# Varying a minibinder along a strand of an archaeal LEA-2 protein

The surface covered by this 70-residue minibinder is a long β-strand, together with nearby helix residues and proline-rich loops. It belongs to an archaeal late embryogenesis abundant protein LEA-2 subgroup domain-containing protein. All structures and binding outcomes here are computational predictions, not measurements.

Target sequence: MALANLARSNDIRRGTTFSSADCMVLRVAIQVTNLTGERYWDYDTPLPSQVQIAVNINIVGLDQKTESTVEAPFVFTVSYTPSIAQLSVKGKAQVTGDRSEVVQMTEEHKKNRPPPQTVIQAVSNIAMAEVIIMSKSLGIPPPLPPIGLPSETPPTQPIQRKEPRYTT

Starting binder: QHSPTLNINIIFTYRLHVDEDGEPYLIVDVEIVPEIIMPNGDKEVRGIRRRNLRYRRRRGSDEDEVEVLQ

The binder's first strand pairs with the target's through backbone hydrogen bonds: binder residues 6, 8, 10, 12, 14 and 16 face target Ile59, Ile57, Val55, Ile53, Val51 and Ser49. Side chains alternate between the faces of a sheet, so the intervening binder residues meet a more polar target row, including Asn58, Asn56, Gln52 and Gln50. Each trial alters the running best, initially the starting binder, and only predicted improvements are carried forward.

## The two faces of the paired strands

Trial 1, Ile8Thr, changes a residue that pairs with target Ile57 and rests against it. The change is predicted to be unfavorable for binding. The variant has no reliable modelled pose, so its contacts cannot be read, but a smaller side chain bearing a hydroxyl plausibly suits this hydrophobic row less well.

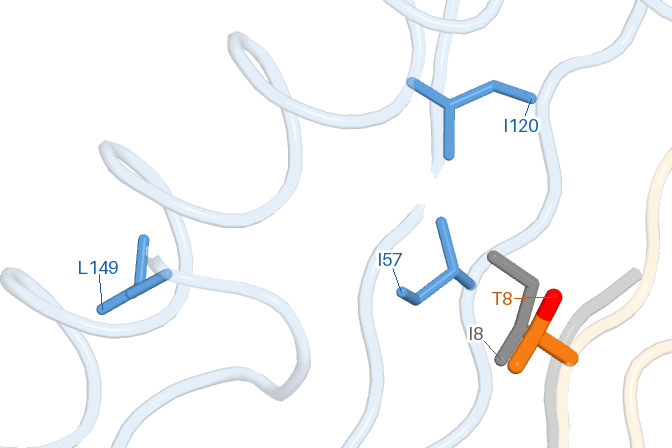
Ile8Thr, with the old side chain in gray, the new one in orange, and target Ile57, Ile120 and Leu149 in blue. In every panel, a dashed line is a polar contact in that particular model; the text follows the consensus of the predictions, so the two can differ.

Trial 2 makes Thr13Asn on the opposite face, where threonine lies against target Gln50. The variant is computed to be about as good a binder as the running best. The pose shifts, and asparagine only grazes target Val51 and Gln52, suggesting that the threonine contact contributes little.

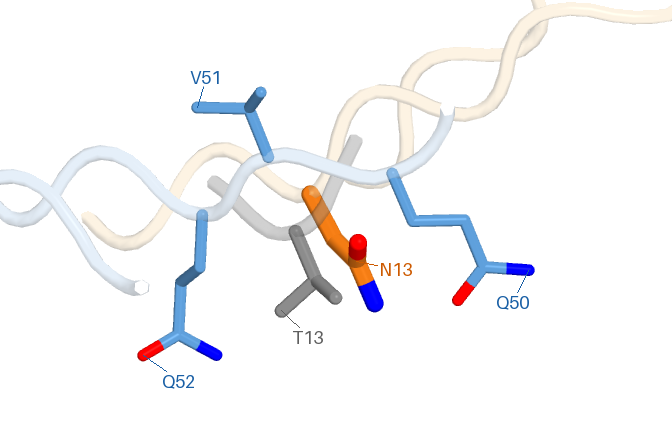
Thr13Asn beside target Gln50, Val51 and Gln52.

Trial 3 is Phe12Lys/Tyr14Phe. Phe12 touches target Ile53, Val55, Pro143 and Leu144, while Tyr14 touches target Val51, Ile53 and Leu144 and hydrogen-bonds to the backbone of Pro142 and Leu144. Next to the running best, the variant is predicted to bind about equally well. Both positions stay paired in a shifted pose, with Lys12 bonding to the backbone of target Pro143 and Phe14 meeting target Ile53 and Pro146. New contacts may offset lost ones, though the two changes cannot be separated.

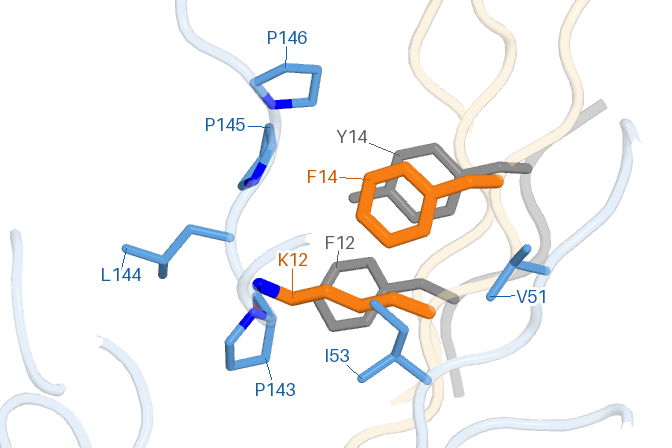
Phe12Lys/Tyr14Phe, with the old binder laid onto the new pose, near target Val51, Ile53 and Pro143 to Pro146.

Trial 4, Thr5Gln, replaces a residue that touches target Val60 and hydrogen-bonds to its backbone. The change is modelled as favorable for binding, and the variant becomes the running best. Gln5 still touches Val60 but now bonds to target Asn58, which binder Asn7 releases. As the pose shifts, binder Pro4 and Leu6 gain backbone hydrogen bonds to target His109 and Asn58, respectively. Glutamine's longer reach may let this end of the strand settle more closely.

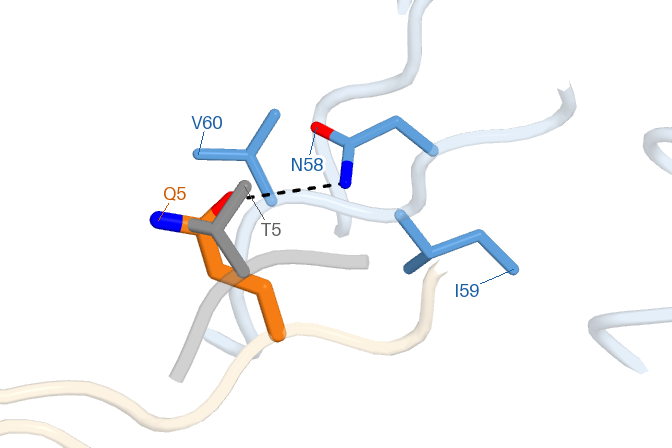
Thr5Gln beside target Asn58, Ile59 and Val60.

## The pairing strand and the sheet beside it

Trial 5, Ile32Thr, alters the binder's second strand where it touches the target's Leu6. In the prediction, this variant is about as good a binder as the running best. Thr32 makes no stable target contact, and the shifted pose loses the bond from binder Pro4 to target His109. Neither contact seems essential.

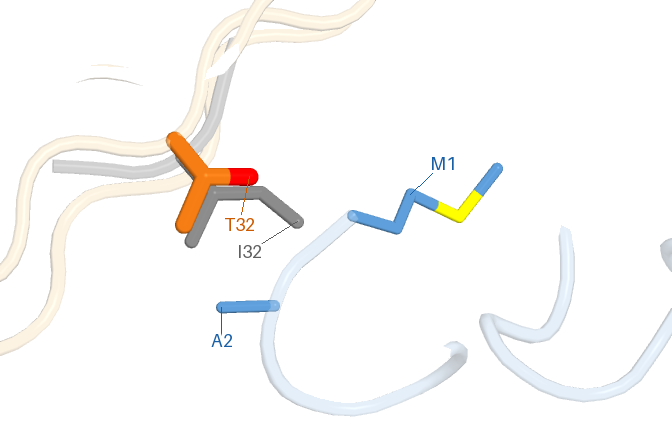
Ile32Thr, with the old binder laid onto the new pose, near target Met1 and Ala2.

Trial 6 makes Leu16Tyr at the end of the first strand, where leucine pairs with and touches target Ser49. The variant is expected to bind about as well as the running best. Tyrosine keeps both interactions. Elsewhere, binder Tyr14 reaches target Pro141 and binder Arg46 bonds to the backbone of target Asn112, without evident benefit. Position 16 may contribute mainly through its backbone.

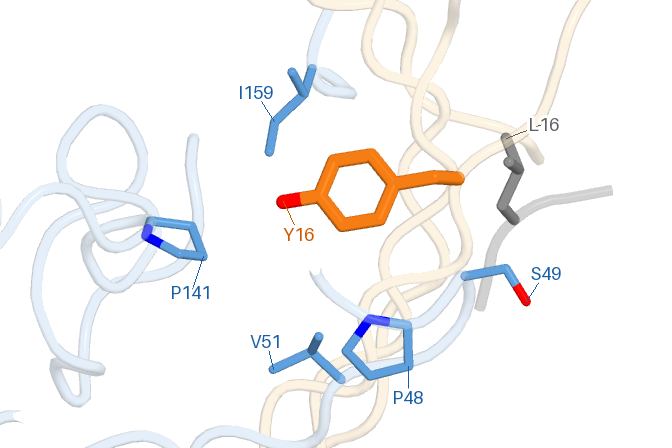
Leu16Tyr among target Pro48, Ser49, Val51, Pro141 and Ile159.

Trial 7, Ile10Asn, changes a mid-strand residue that pairs with target Val55 and touches target Leu3. It is predicted to be strongly unfavorable for binding. No dependable pose emerges. A likely explanation is that an amide in this hydrophobic row gives up water without finding new hydrogen-bond partners; asparagine also favors strands less than isoleucine does.

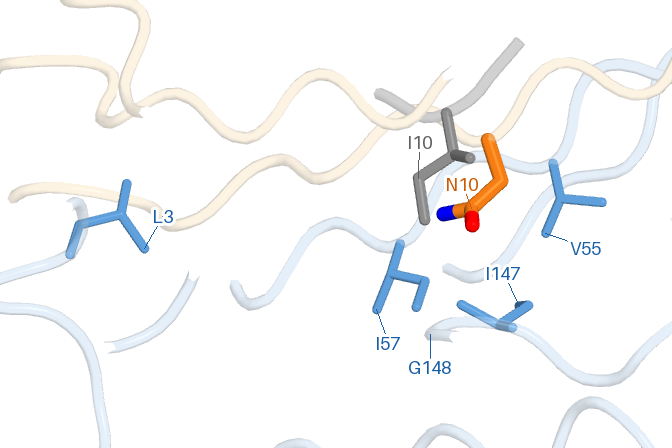
Ile10Asn with target Leu3, Val55, Ile57, Ile147 and Gly148.

Trial 8, Arg57Ala, trims a residue in the binder's fourth strand that has no lasting target contact. The variant is modelled as roughly the equal of the running best. Alanine likewise stays clear of the target, which probably explains the indifference, although the pose moves and binder Pro4 again loses its bond to target His109.

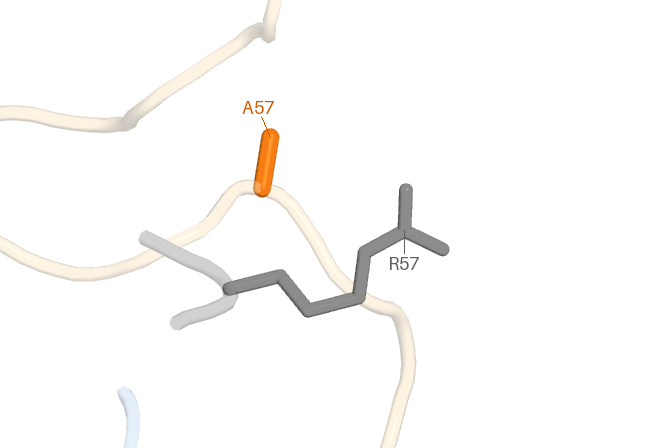
Arg57Ala, with the old binder laid onto the new pose and no target residue close enough to draw.

## Beside the proline-rich loops

Trial 9 is Phe12Glu. In the running best, phenylalanine pairs with target Ile53 and lies against target Val55 and Pro143. The variant is predicted to bind far better and becomes the running best, now carrying Gln5 and Glu12. Glutamate keeps the pairing, touches target Pro143 and Leu144, and hydrogen-bonds to the Leu144 backbone, which binder Tyr14 releases.

In the shifted pose, binder Asn7 regains target Asn58 and binder Ile8 reaches target Leu149 and Pro150, while binder Tyr55 leaves target Pro146. A carboxylate can accept a hydrogen bond from a backbone NH and may thus anchor the loop. The lysine tried earlier alongside Tyr14Phe has a side chain that can only donate.

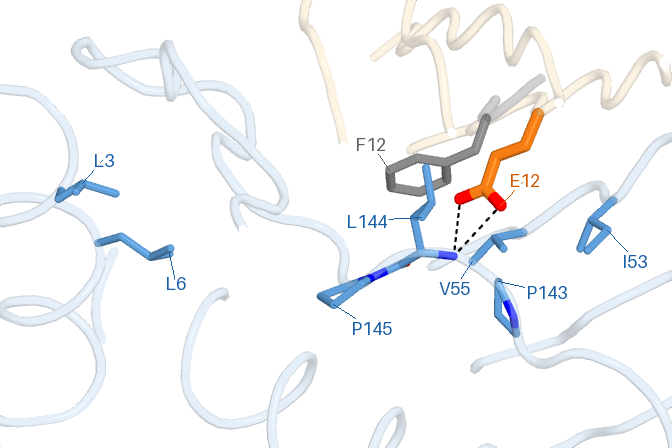
Phe12Glu with target Ile53, Val55 and Pro143 to Pro145.

Trial 10, Arg49Leu, replaces a fourth-strand residue that hydrogen-bonds to the backbone of target Gly148. The change is computed to be neutral for binding. Leucine merely brushes target Pro150, where binder Ile32 takes over from Ile8, and binder Arg46 bonds to the backbone of target Asn112. These exchanges may roughly cancel.

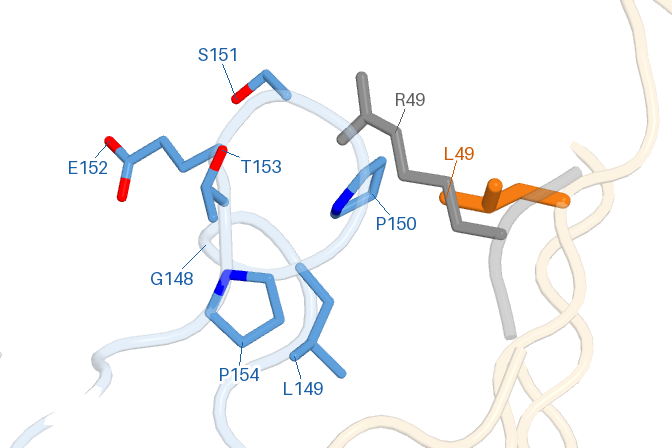
Arg49Leu beside the target stretch from Gly148 to Pro154.

Trial 11 combines Gln5Arg/Leu6Val. Gln5 bonds to target Asn58 and touches Val60, while Leu6 nestles among target Ile59, Pro114, Pro115 and Ile120. The variant is predicted to be a far worse binder than the running best. Arg5 lacks the Asn58 bond, and Val6 keeps its backbone bonds and both prolines but loses its packing against Ile59 and Ile120. Binder Ile8 also leaves target Leu149 and Pro150. An underfilled pocket, the missing polar bond or both could be responsible.

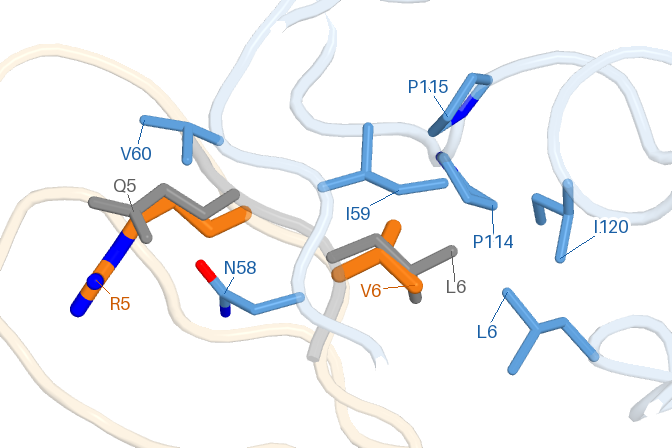
Gln5Arg/Leu6Val with target Asn58, Ile59, Val60, Pro114, Pro115 and Ile120.

Trial 12, Pro4Leu, alters a loop residue that touches target His109 and Asn112 and bonds to His109 through its backbone. Next to the running best, the variant is modelled to bind about equally well. Leu4 keeps both neighbors and makes its backbone bond with target Gly61 instead. This may balance losses elsewhere: binder Leu6 gives up its bond to target Asn58, and binder Ile36 leaves target Asn112.

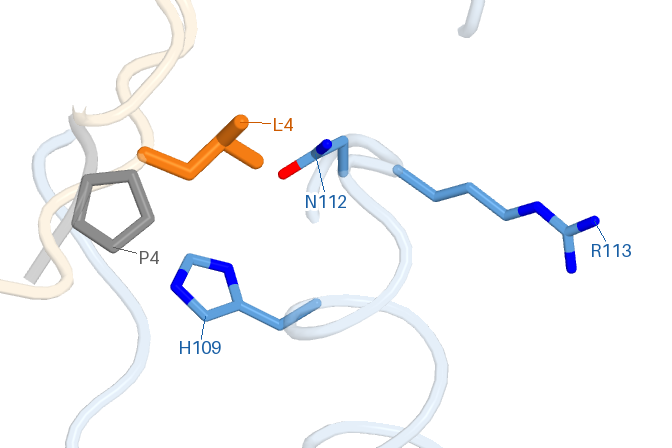
Pro4Leu beside target His109, Asn112 and Arg113.

Trial 13 makes Ile8Lys, where isoleucine pairs with target Ile57 and now touches target Leu149 and Pro150. The change is predicted to be strongly unfavorable for binding. Lysine stays paired and lies against Ile57, but the shifted pose separates binder Leu6, Asn7 and Ile11 from target Pro114, Asn58 and Ala54, respectively. Together with the threonine result, this suggests that position 8 needs a nonpolar side chain.

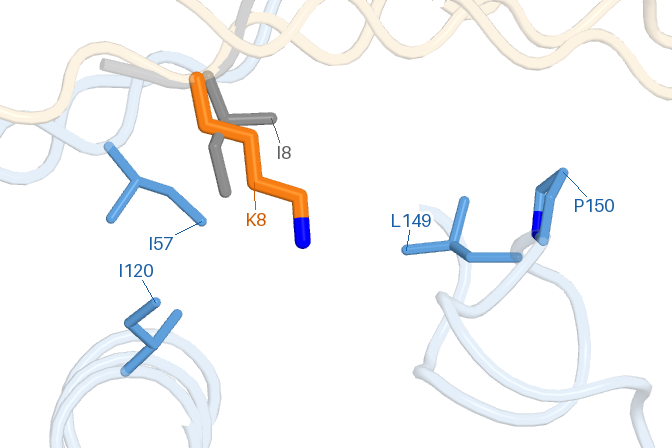
Ile8Lys among target Ile57, Ile120, Leu149 and Pro150.

## The outer rim and the central strand

Trial 14, Gly60Asp, changes a binder loop residue that only skims target Tyr166. The variant is computed to be about as good a binder as the running best. Aspartate finds no consistent target partner, so its charge probably stays in solvent.

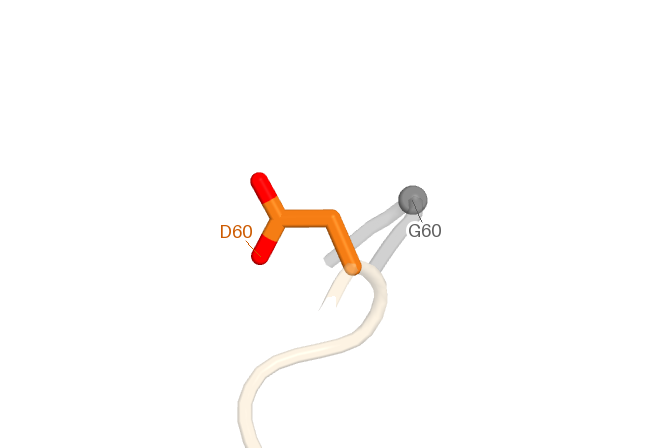
Gly60Asp, with the old binder laid onto the new pose and no target residue near enough to show.

Trial 15 is Ile10Leu/Leu16Arg, at residues that pair with and touch target Val55 and Ser49, respectively. Next to the running best, the variant is predicted to bind worse. Both new residues keep those contacts, but the pose shifts: binder Ile8 leaves target Leu149 and Pro150, binder Ile11 leaves target Ala54, and binder Tyr14 regains its bond to target Leu144. Losing isoleucine's strand-favoring β-branch or adding a charge could matter; the contacts do not say which.

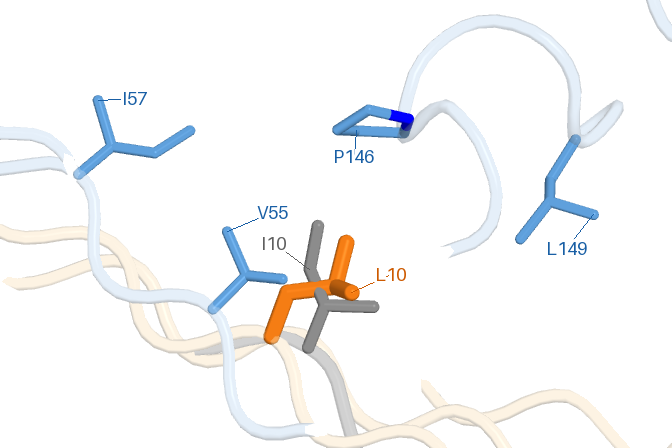
Ile10Leu with target Val55, Ile57, Pro146 and Leu149.

Trial 16, Glu63Leu, replaces a loop residue that rests on target Pro164. The change is modelled as neutral for binding. Leucine holds no steady contact with the target, while binder Ile10 gains target Pro146 as the pose moves. The contact with the target's tail appears dispensable.

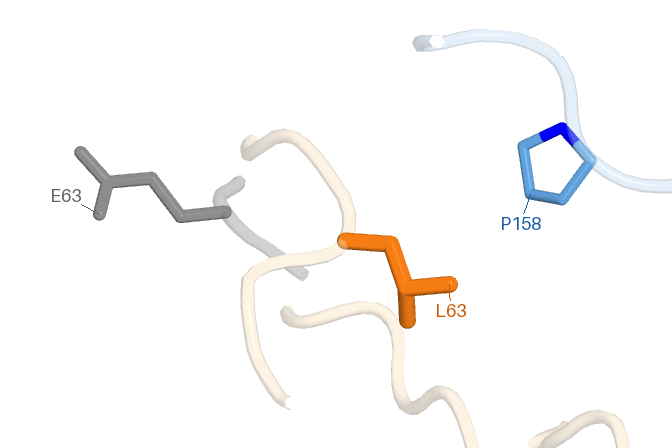
Glu63Leu, with the old binder laid onto the new pose, near target Pro158.

Trial 17 combines Arg46Leu/Asp64Ile. Arg46, in a loop, grazes target Asn112 and Pro114, and Asp64, in the fifth strand, grazes target Arg161. The variant is predicted to be a better binder than the running best and replaces it. Leu46 only brushes Pro114, and Ile64 has no stable target contact. The pose shifts, bringing binder Ile10 onto target Pro146 and taking binder Ile8 off target Leu149 and Pro150. These contacts do not explain the gain, and neither change can be credited alone.

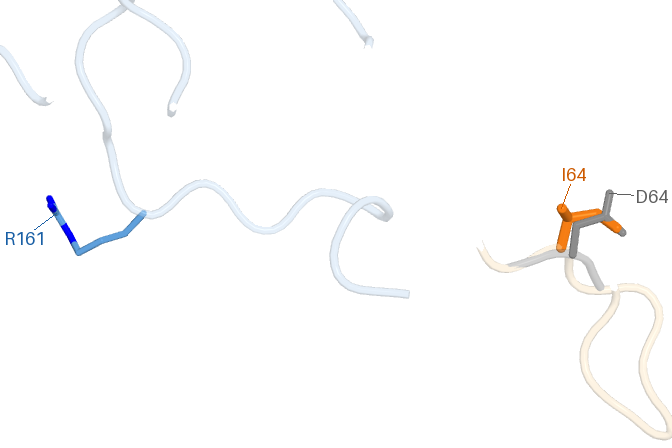
Asp64Ile near target Arg161.

Trial 18, Gln5Ser/Leu46Arg, shortens the residue that bonds to target Asn58 and touches Val60, and restores arginine where leucine skims target Pro114. The variant is expected to bind worse than the running best. Ser5 keeps Val60 but lacks the Asn58 bond, Arg46 still only skims Pro114, and binder Tyr55 gains target Leu144. Serine may be too short, consistent with trial 4, although the arginine could share the blame.

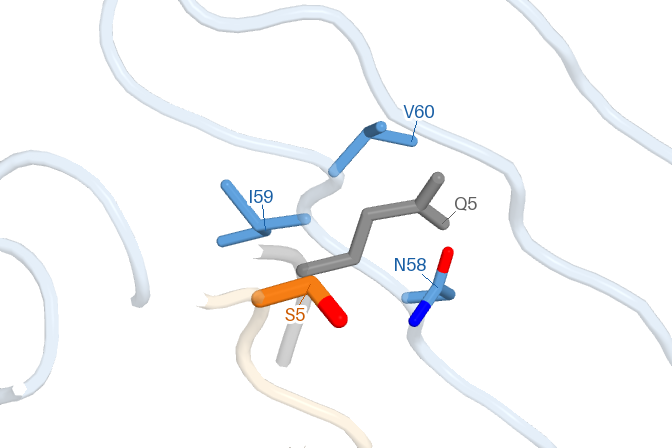
Gln5Ser beside target Asn58, Ile59 and Val60.

## The whole interface

The best design overall comes from trial 17. It carries Thr5Gln/Phe12Glu/Arg46Leu/Asp64Ile, has a confidently modelled interface, and is predicted to bind far better than the start.

Final binder: QHSPQLNINIIETYRLHVDEDGEPYLIVDVEIVPEIIMPNGDKEVLGIRRRNLRYRRRRGSDEIEVEVLQ

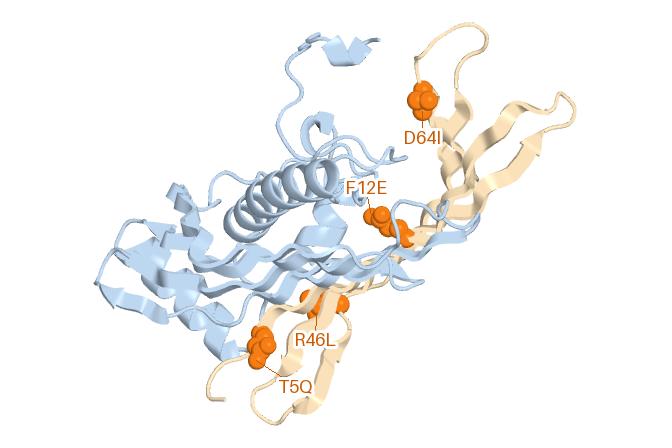
The final complex, with the target in pale blue, the binder in pale orange, and side chains that differ from the start as orange spheres.

The predictions favor a binder strand paired with the target from Ser49 to Ile59, with leucine at binder position 6 and isoleucine at 8 and 10 along the hydrophobic face. They also favor well-placed polar side chains: glutamine at 5 to reach target Asn58 and, above all, glutamate at 12 to meet the backbone of target Leu144. Binder Leu46 and Ile64 are favored as a pair, for unclear reasons, while the single changes at 4, 13, 16, 32, 49, 57, 60 and 63 make little predicted difference.

The predictions argue against polar or charged side chains at position 8 and asparagine at 10. Replacing Gln5, shortening Leu6, or introducing leucine at 10 or arginine at 16 also looks risky, though that evidence comes from combined changes.